The target was the nucleotide exchange factor GrpE from Sutterellaceae, possibly a single domain of it. Its binding site lay almost entirely on helices, where aromatic and aliphatic side chains sat among charged and polar ones.

Target sequence: MPSEQQLTKAIINMAVEAWHFKEAFEQMIAKAKPEDQVRYRNQLKWSLQRTKEALATAGLHVADIPEGMPFNPSLKITAVNMDEFEPGDDIVIEQVLEPTILTADNRIAHIGSATLATAAEFNATSEPA

Starting design, a 63-residue minibinder: NDEEEEIEEILEEEIEELEEEAEEKGEDGDIVKMMFEYMKEALKKGRFLLVAFFIAFVQQLLN

Modelled complex:
């Protein structure tokens, strides 16, 4: 019989993989024809709703740490390239590589990881249309 | 290990069957093809749960 700790880790692993599925499919949708994008986003939303509900029942949710968000050391995510920056740099989250999974009271159940960029670098590569 | 090889084999067969079904139905060519390519690469990396999520999603699309 699996322990409570083993079951919790399995649920966390499922949450992480569901996040990867969402991220990969969103990238595919972005490459799709514009007339298809809304349809597929809605279908993705519906497919993930039950997963989100199951996580919430287990007292878990994915941390909301969007790309472009200002970085500070209190964010609940590990920065993988922090050594590339100087004190005083204006740093933002460039890309989330692994999601952070939180409990209902926002404690870390699984720490994620992200890359950082200067705000100038990030804005140059994500310039609005 | 032997369990992972068995799972990989099952998923490979399911991907191939879904790919044939999608072609027969002419469904959503570009994005569905991207999904199959991604699934095959993810399977090579042992990402079995990720592949299972994609398989379930494609099965829903083809219903």
């Amino acid at each position: 019989m699996p322990s409570e700790q083993q079951l919790t880790k399995a649920i966390i692993n499922m949450a992480v993989e569901a996040w990867h599925f969402k991220e990969a499919f969103e990238q595919m949708i972005a490459k799709a024809k514009p007339e298809d994008q809304v349809r597929y986003r809605n279908q993705l939303k519906w497919s993930l709703q039950r997963t989100k509900e199951a996580l919430a029942t287990a007292g878990l949710h994915v941390a909301d740490i969007p790309e472009g968000m200002p970085f500070n050391p209190s964010l609940k995510i590990t920065a993988v390239n922090m050594d590339e920056f100087e004190p005083g740099d204006d740093i933002v989250i460039e890309q989330v590589l692994e999601p952070t999974i939180l409990t209902a009271d926002n404690r870390i159940a699984h720490i994620g990881s992200a890359t950082l960029a200067t705000a100038a670098e990030f804005n140059a590569t994500s310039e609005p249309a | 290990n032997d369990e992972e090889e068995e799972i990989e084999e099952i998923l490979e067969e399911e991907i191939e069957e879904l790919e044939e079904e999608a072609e027969e139905k002419g469904e959503d060519g570009d994005i569905v093809k991207m999904m199959f390519e991604y699934m095959k690469e993810a399977l090579k990396k042992g990402r079995f749960l990720l592949v299972a999520f994609f398989i379930a999603f494609v099965q829903q699309l083809l219903n």

The binder met GrpE with its second and third helices and the loop between them. Each candidate was made from the running best, initially the starting design. Every structure and binding effect described here was computed, not measured.

## Candidate 1: Ile31Tyr/Arg47Leu

Binder Ile31, in helix 2, lay against target Phe25, Met28, Ile29 and Tyr40, while loop residue Arg47 formed a salt bridge with target Glu17. In silico, the Ile31Tyr/Arg47Leu variant's affinity declined sharply relative to the running best. No reliable binding pose emerged. Crowding by the larger tyrosine, loss of the charge pair, or both could have been responsible.

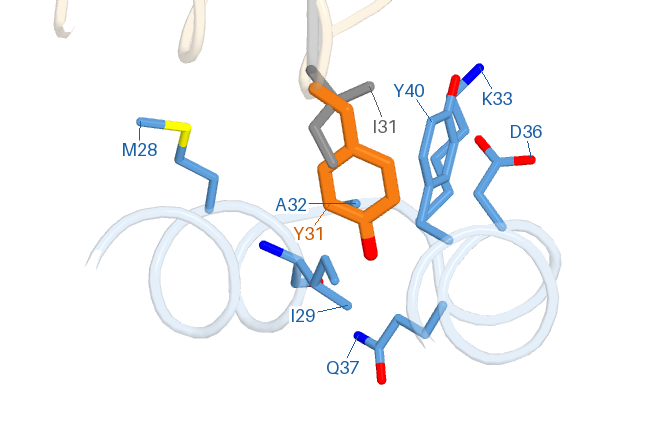
Ile31Tyr laid onto the earlier design's pose, with the old side chain gray, the new one orange and target residues, including Met28, Ile29 and Tyr40, blue. Only one of the repeated predictions is pictured each time, with dashes for its possible hydrogen bonds; some don't hold up in repeat predictions, and the text doesn't count them.

## Candidate 2: Leu49Tyr/Phe53Tyr

In binder helix 3, Leu49 touched target Met14 and Glu17, and Phe53 touched Glu17, Ala18 and Phe21. The predicted consequence of Leu49Tyr/Phe53Tyr was weakened binding. Tyr49 also reached target Asn13, while Tyr53 lost contact with Glu17. A bulky ring at 49 may have displaced its neighbor one turn along, though the mutations were not separated.

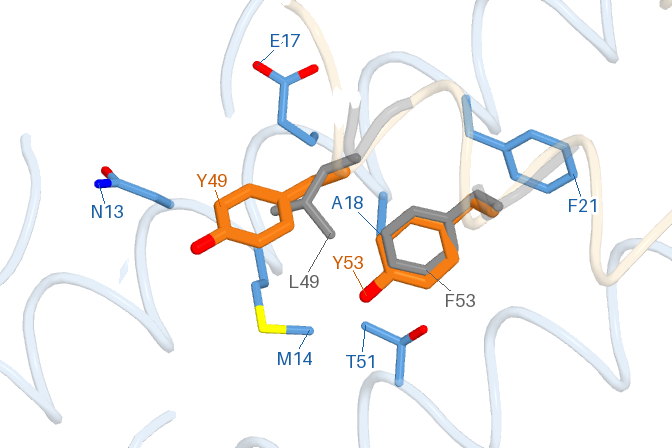
Leu49Tyr and Phe53Tyr beside target Asn13, Met14, Glu17 and Phe21.

## Candidate 3: Leu11Ala/Phe53Tyr

Leu11, in binder helix 1, had no stable target contact, and Phe53 rested on target Glu17, Ala18 and Phe21. The binder was modified through Leu11Ala/Phe53Tyr, and its predicted affinity rose. Tyr53 kept the ring's packing and added a hydrogen bond to the backbone of target Met14. That bond plausibly helped, although a contribution from Ala11 could not be excluded. Both mutations were carried forward.

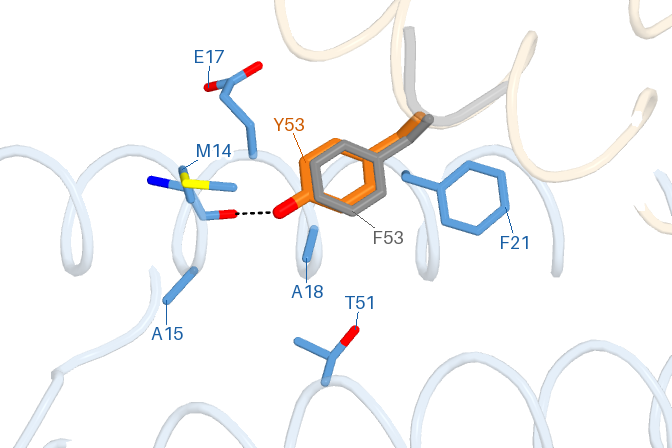
Phe53Tyr among target Met14, Glu17, Ala18 and Phe21.

## Candidate 4: Tyr53Phe/Phe54Arg

Binder Tyr53 bonded to the target's Met14 backbone, and adjacent Phe54 contacted target Phe21, Ala24 and Met28. Under Tyr53Phe/Phe54Arg, computed affinity went down steeply. The binder could not be placed with confidence. Phenylalanine at 53 had been compatible with the starting pose, so the likelier cause was arginine's charge facing a nonpolar patch.

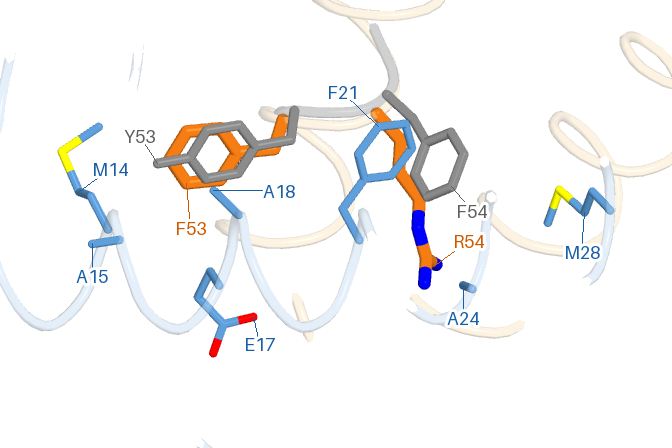
Tyr53Phe and Phe54Arg with target Met14, Phe21, Ala24 and Met28.

## Candidate 5: Gln60Trp

Gln60, near the end of binder helix 3, made no lasting contact with the target. Scoring Gln60Trp suggested much poorer binding. The tryptophan did settle against target Gln43 and Trp46, so the contacts did not explain the loss. Touching more of the target was not enough to improve the prediction.

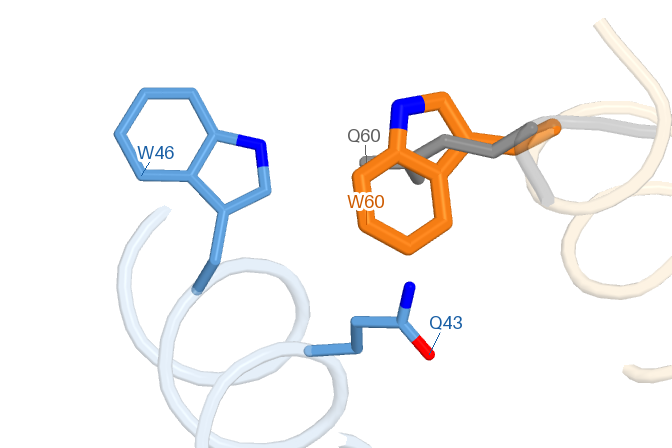
Gln60Trp next to target Gln43 and Trp46.

## Candidate 6: Tyr53Leu/Leu61Ile

Binder Tyr53 combined its hydrogen bond with packing against target Glu17, Ala18 and Phe21, and Leu61, farther along helix 3, touched target Tyr40. In silico, the Tyr53Leu/Leu61Ile variant's affinity declined relative to the running best. Both positions kept their packing partners, and binder Phe57 gained contact with target Leu44. Leucine, however, lacked the ring and the hydroxyl that had bonded to target Met14, a plausible source of the decline.

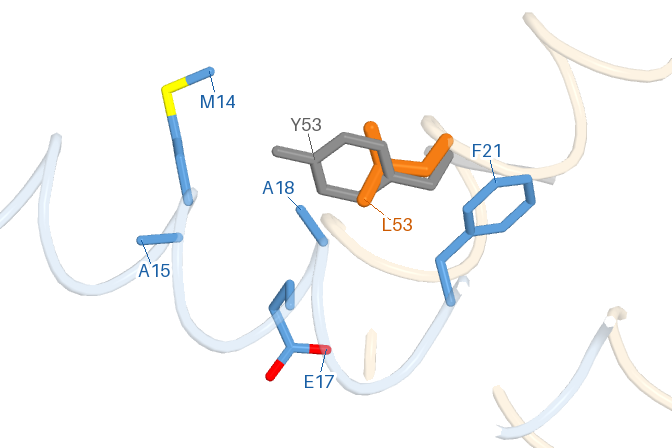
Tyr53Leu facing target Met14, Glu17, Ala18 and Phe21.

## Candidate 7: Leu49Gln/Tyr53Lys

In the running best, Leu49 leaned on target Glu17, and Tyr53 spanned the target helix from Met14 to Phe21. The modelled consequence of Leu49Gln/Tyr53Lys was greatly weakened binding. No dependable pose was found. Flexible polar side chains are costly to remove from water and probably made poor substitutes here, even with acidic Glu17 available to the lysine.

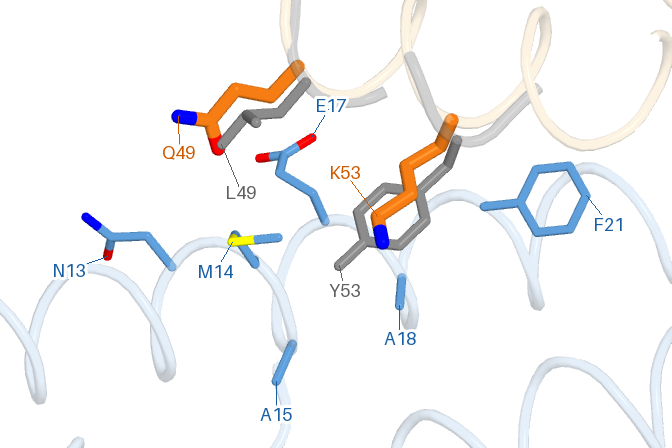
Leu49Gln and Tyr53Lys near target Met14, Glu17 and Phe21.

## Candidate 8: Leu50Glu/Phe54His

Leu50, in binder helix 3, met target His20 and Phe21, while Phe54 met Phe21, Ala24 and Met28. With Leu50Glu/Phe54His, the binder's predicted affinity fell a long way. Its placement became uncertain. Both mutations put polar groups around target Phe21, which probably favored nonpolar neighbors, but their separate effects were unknown.

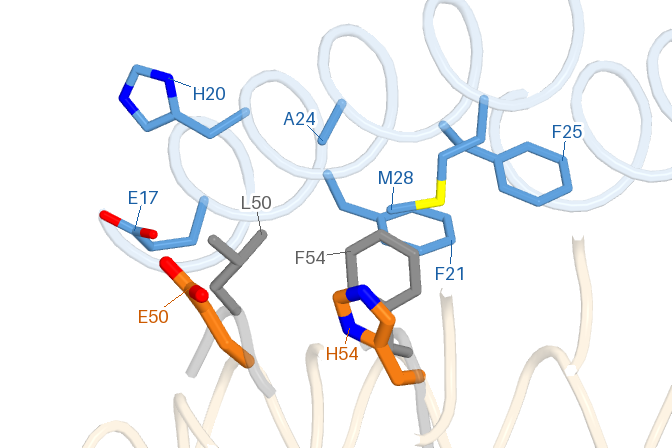
Leu50Glu and Phe54His with target His20, Phe21, Ala24 and Met28.

## Candidate 9: Lys45Gln

Lys45, in binder helix 2, had no consistent partner on the target. Under Lys45Gln, expected affinity went down. Glutamine had no partner either, so direct contacts offered no explanation.

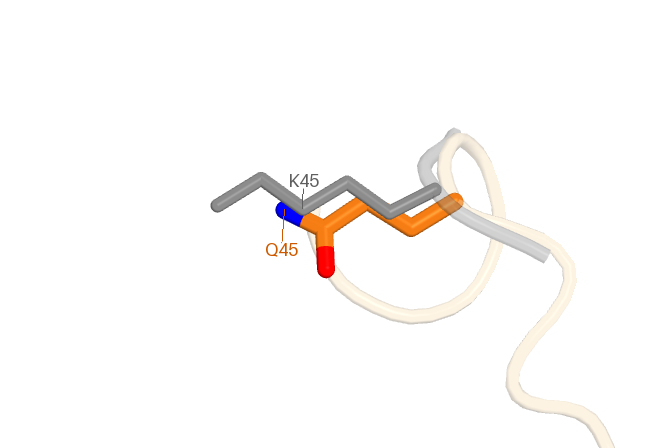
Lys45Gln, with no target residue close enough to be drawn.

## Candidate 10: Gln60Asn

This mutation shortened binder Gln60, which had no stable target contact, while keeping its amide. Scoring Gln60Asn suggested essentially unchanged binding. Asparagine likewise did not engage the target, consistent with a position that accepted a modest polar side chain. The running best kept Gln60.

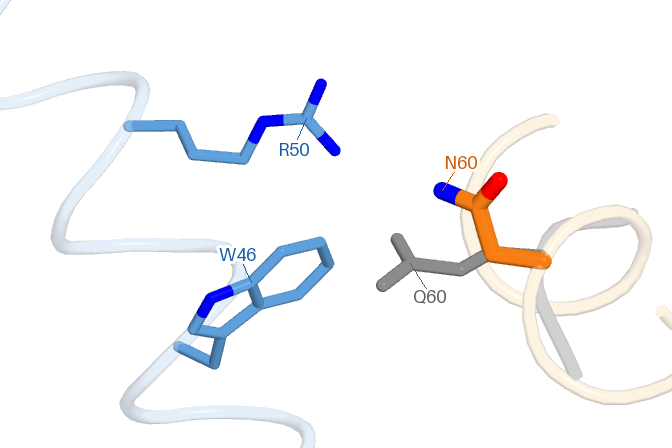
Gln60Asn with target Trp46 and Arg50.

## Candidate 11: Glu27Gln

Glu27, in the loop before binder helix 2, only grazed target Arg39 and Tyr40. In silico, the Glu27Gln variant's affinity dropped far below that of the running best. Gln27 held no steady contact, and binder Tyr53 lost its hydrogen bond to target Met14. Neutralizing the glutamate may have removed an attraction to Arg39 that helped seat the whole binder.

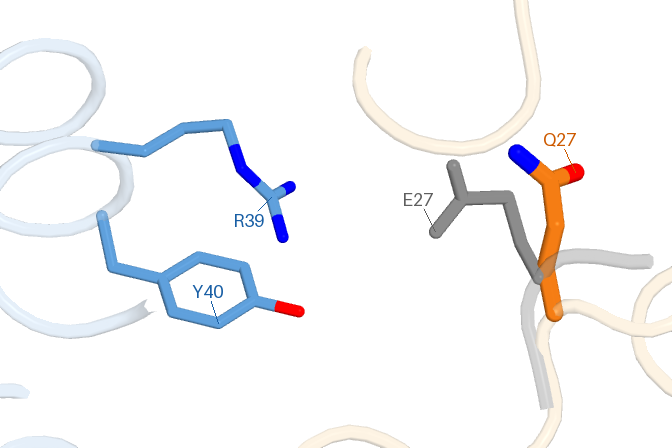
Glu27Gln near target Arg39 and Tyr40.

## Candidate 12: Met35Phe

Met35, in binder helix 2, nestled against target Phe25 and Met28. The predicted consequence of Met35Phe was much weaker binding. No convincing arrangement of the complex resulted. Both side chains are hydrophobic, so shape was the likely problem: a rigid ring may not have fitted where methionine could bend.

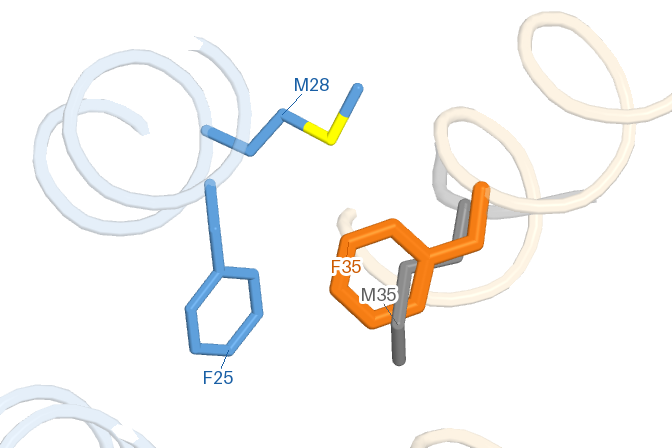
Met35Phe beside target Phe25 and Met28.

## Candidate 13: Arg47Phe

Arg47, in the loop between binder helices 2 and 3, paired with target Glu17. Once the binder carried Arg47Phe, its computed affinity fell sharply. As with the earlier candidate containing Arg47Leu, no reliable pose emerged. This time the position was changed alone, pointing to the arginine, and probably its salt bridge, as an anchor.

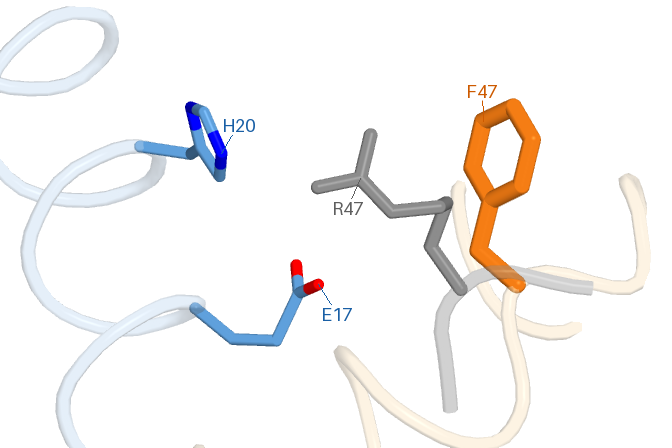
Arg47Phe with target Glu17 and His20.

## Candidate 14: Tyr53His/Leu61Met

Binder Tyr53 bonded to the backbone of target Met14, and Leu61 rested on target Tyr40. Under Tyr53His/Leu61Met, predicted affinity went down. His53 kept the packing, extended it to Met14 and hydrogen-bonded to the backbones of target Met14 and Ala18, whereas Met61 merely brushed Tyr40 and Gln43. Looser packing at 61, or the cost of burying a more polar ring at 53, may have outweighed the added bonding.

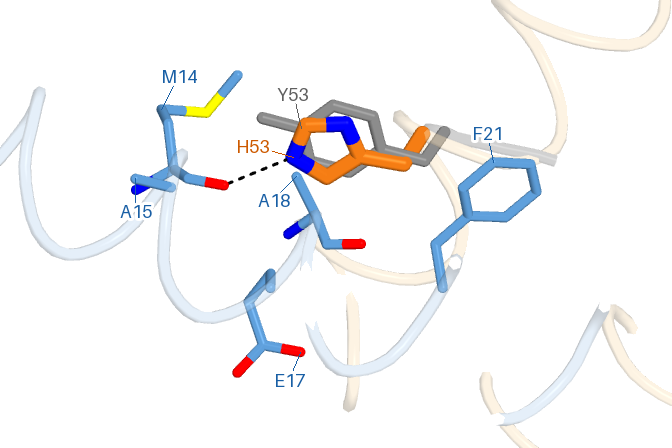
Tyr53His among target Met14, Glu17, Ala18 and Phe21.

## Candidate 15: Phe54Ala

The ring of binder Phe54 covered target Phe21, Ala24 and Met28. Scoring Phe54Ala suggested roughly unchanged binding, and the running best kept Phe54. Ala54 hardly reached Phe21, but binder Met35 and Tyr38 came into contact with that ring, and Leu50 traded target His20 for Glu17. The neighbors apparently compensated. The earlier losses involving arginine or histidine at 54 therefore more likely reflected polarity, or the accompanying mutations, than the missing phenyl ring.

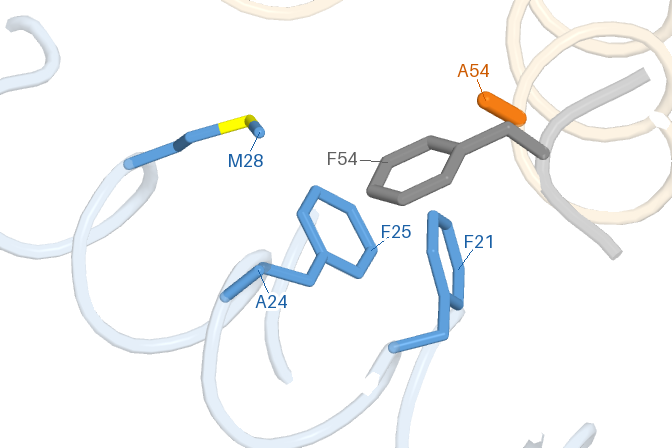
Phe54Ala opposite target Phe21, Ala24, Phe25 and Met28.

## Candidate 16: Leu61Ile

Leu61, near the binder's C-terminus, lay against target Tyr40. In silico, the Leu61Ile variant's affinity improved over the running best, and the mutation was carried forward. Ile61 still met Tyr40, and binder Phe57 gained contact with target Leu44, suggesting that the different branching adjusted how helix 3 sat. This result also implicated Tyr53Leu in the decline of candidate 6.

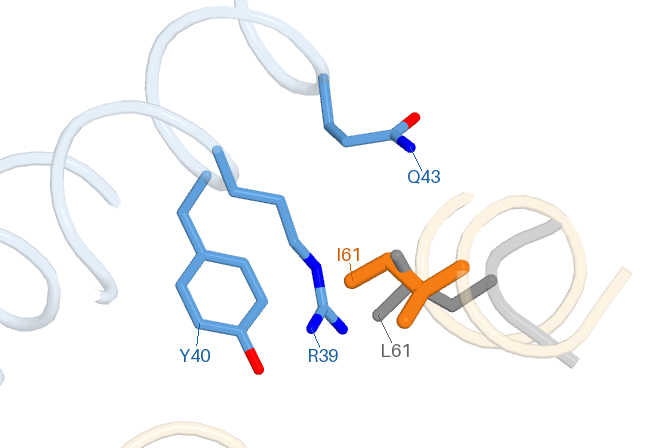
Leu61Ile beside target Arg39, Tyr40 and Gln43.

## Candidate 17: Met34Tyr/Phe57Asn

Met34, in binder helix 2, touched target Met28 and Lys31. Phe57, in helix 3, sat among target Phe21, Phe25, Gln43, Leu44 and Ser47. The computed consequence of Met34Tyr/Phe57Asn was weakened binding. Tyr34 kept the same partners. Asn57 still touched Phe21 and hydrogen-bonded to Gln43 and Ser47, and binder Gln60 reached Gln43, but the packing on Phe25 and Leu44 was gone. The polar bonds probably did not repay that loss, though Tyr34 may also have contributed.

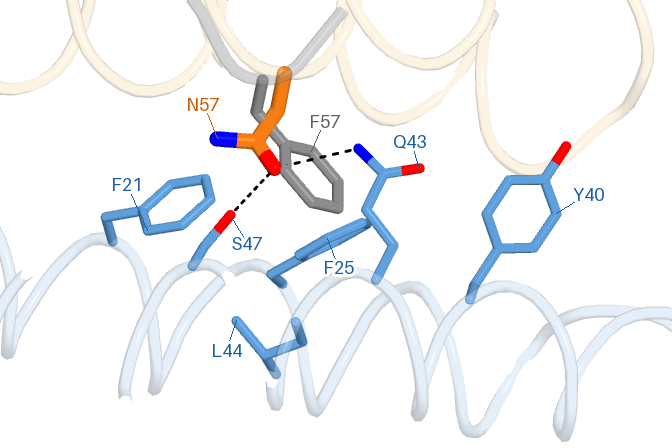
Phe57Asn among target Phe21, Phe25, Gln43, Leu44 and Ser47.

## Candidate 18: Leu49Ile/Phe57Met

Binder Leu49 now contacted target Asn13, Met14 and Glu17, while Phe57 still met Phe21, Phe25, Gln43, Leu44 and Ser47. The binder was modified through Leu49Ile/Phe57Met, and its predicted affinity rose, so both mutations were kept. Ile49 retained Met14 and Glu17, and Met57 retained Phe21, Phe25 and Gln43. The narrower contacts did not explain the gain. Either hydrophobic replacement may have fitted with less strain, but neither was tried alone.

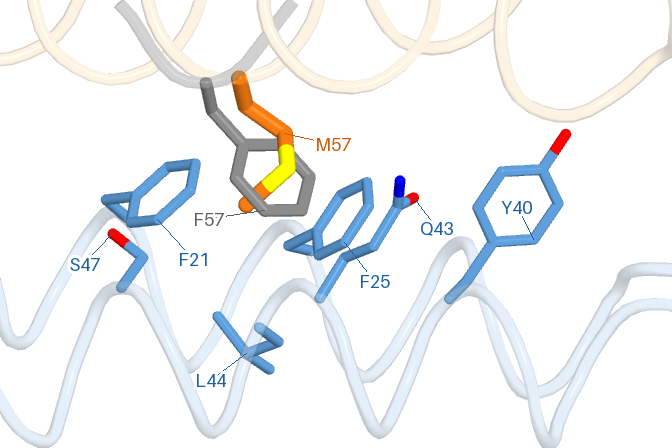
Phe57Met with target Phe21, Phe25, Gln43 and Leu44.

## The final design

Candidate 18 was the overall best. It carried Leu11Ala/Leu49Ile/Phe53Tyr/Phe57Met/Leu61Ile and was predicted to bind far better than the starting design.

Final sequence: NDEEEEIEEIAEEEIEELEEEAEEKGEDGDIVKMMFEYMKEALKKGRFILVAYFIAMVQQILN

Its interface was modelled with confidence. Binder Glu27 formed a salt bridge with target Arg39, and binder Gln60 hydrogen-bonded to the backbone of target Gln43.

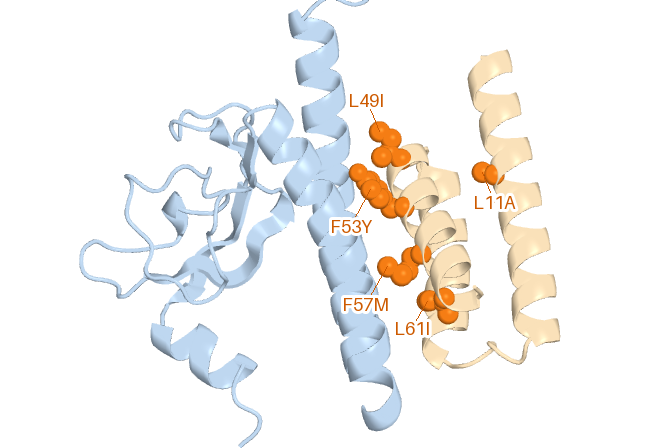
The whole final complex, with the target pale blue, the binder pale orange and side chains that differ from the start as orange spheres.

## What this target wanted

The predictions favored a hydrophobic face over target Phe21, Ala24, Phe25 and Met28, supplied by binder Ile31, Met34, Met35, Tyr38, Leu50, Phe54 and Met57. Within it, methionine was strongly preferred to phenylalanine at 35, while 54 tolerated alanine. Around that face, they favored complementary charges, with binder Arg47 opposite target Glu17 and binder Glu27 opposite target Arg39.

Along binder helix 3, the preferred combination was a tyrosine at 53 bonding to the target's Met14 backbone, isoleucine at 61 against target Tyr40, and isoleucine at 49 together with methionine at 57. Position 60 did better with an amide than with tryptophan, and 45 with lysine than with glutamine. The predictions disfavored removing either flanking charge, as well as candidates that put charged or strongly polar side chains into the hydrophobic face or new aromatic bulk at 31, 34, 35 or 49, although most of those substitutions were tested only in pairs.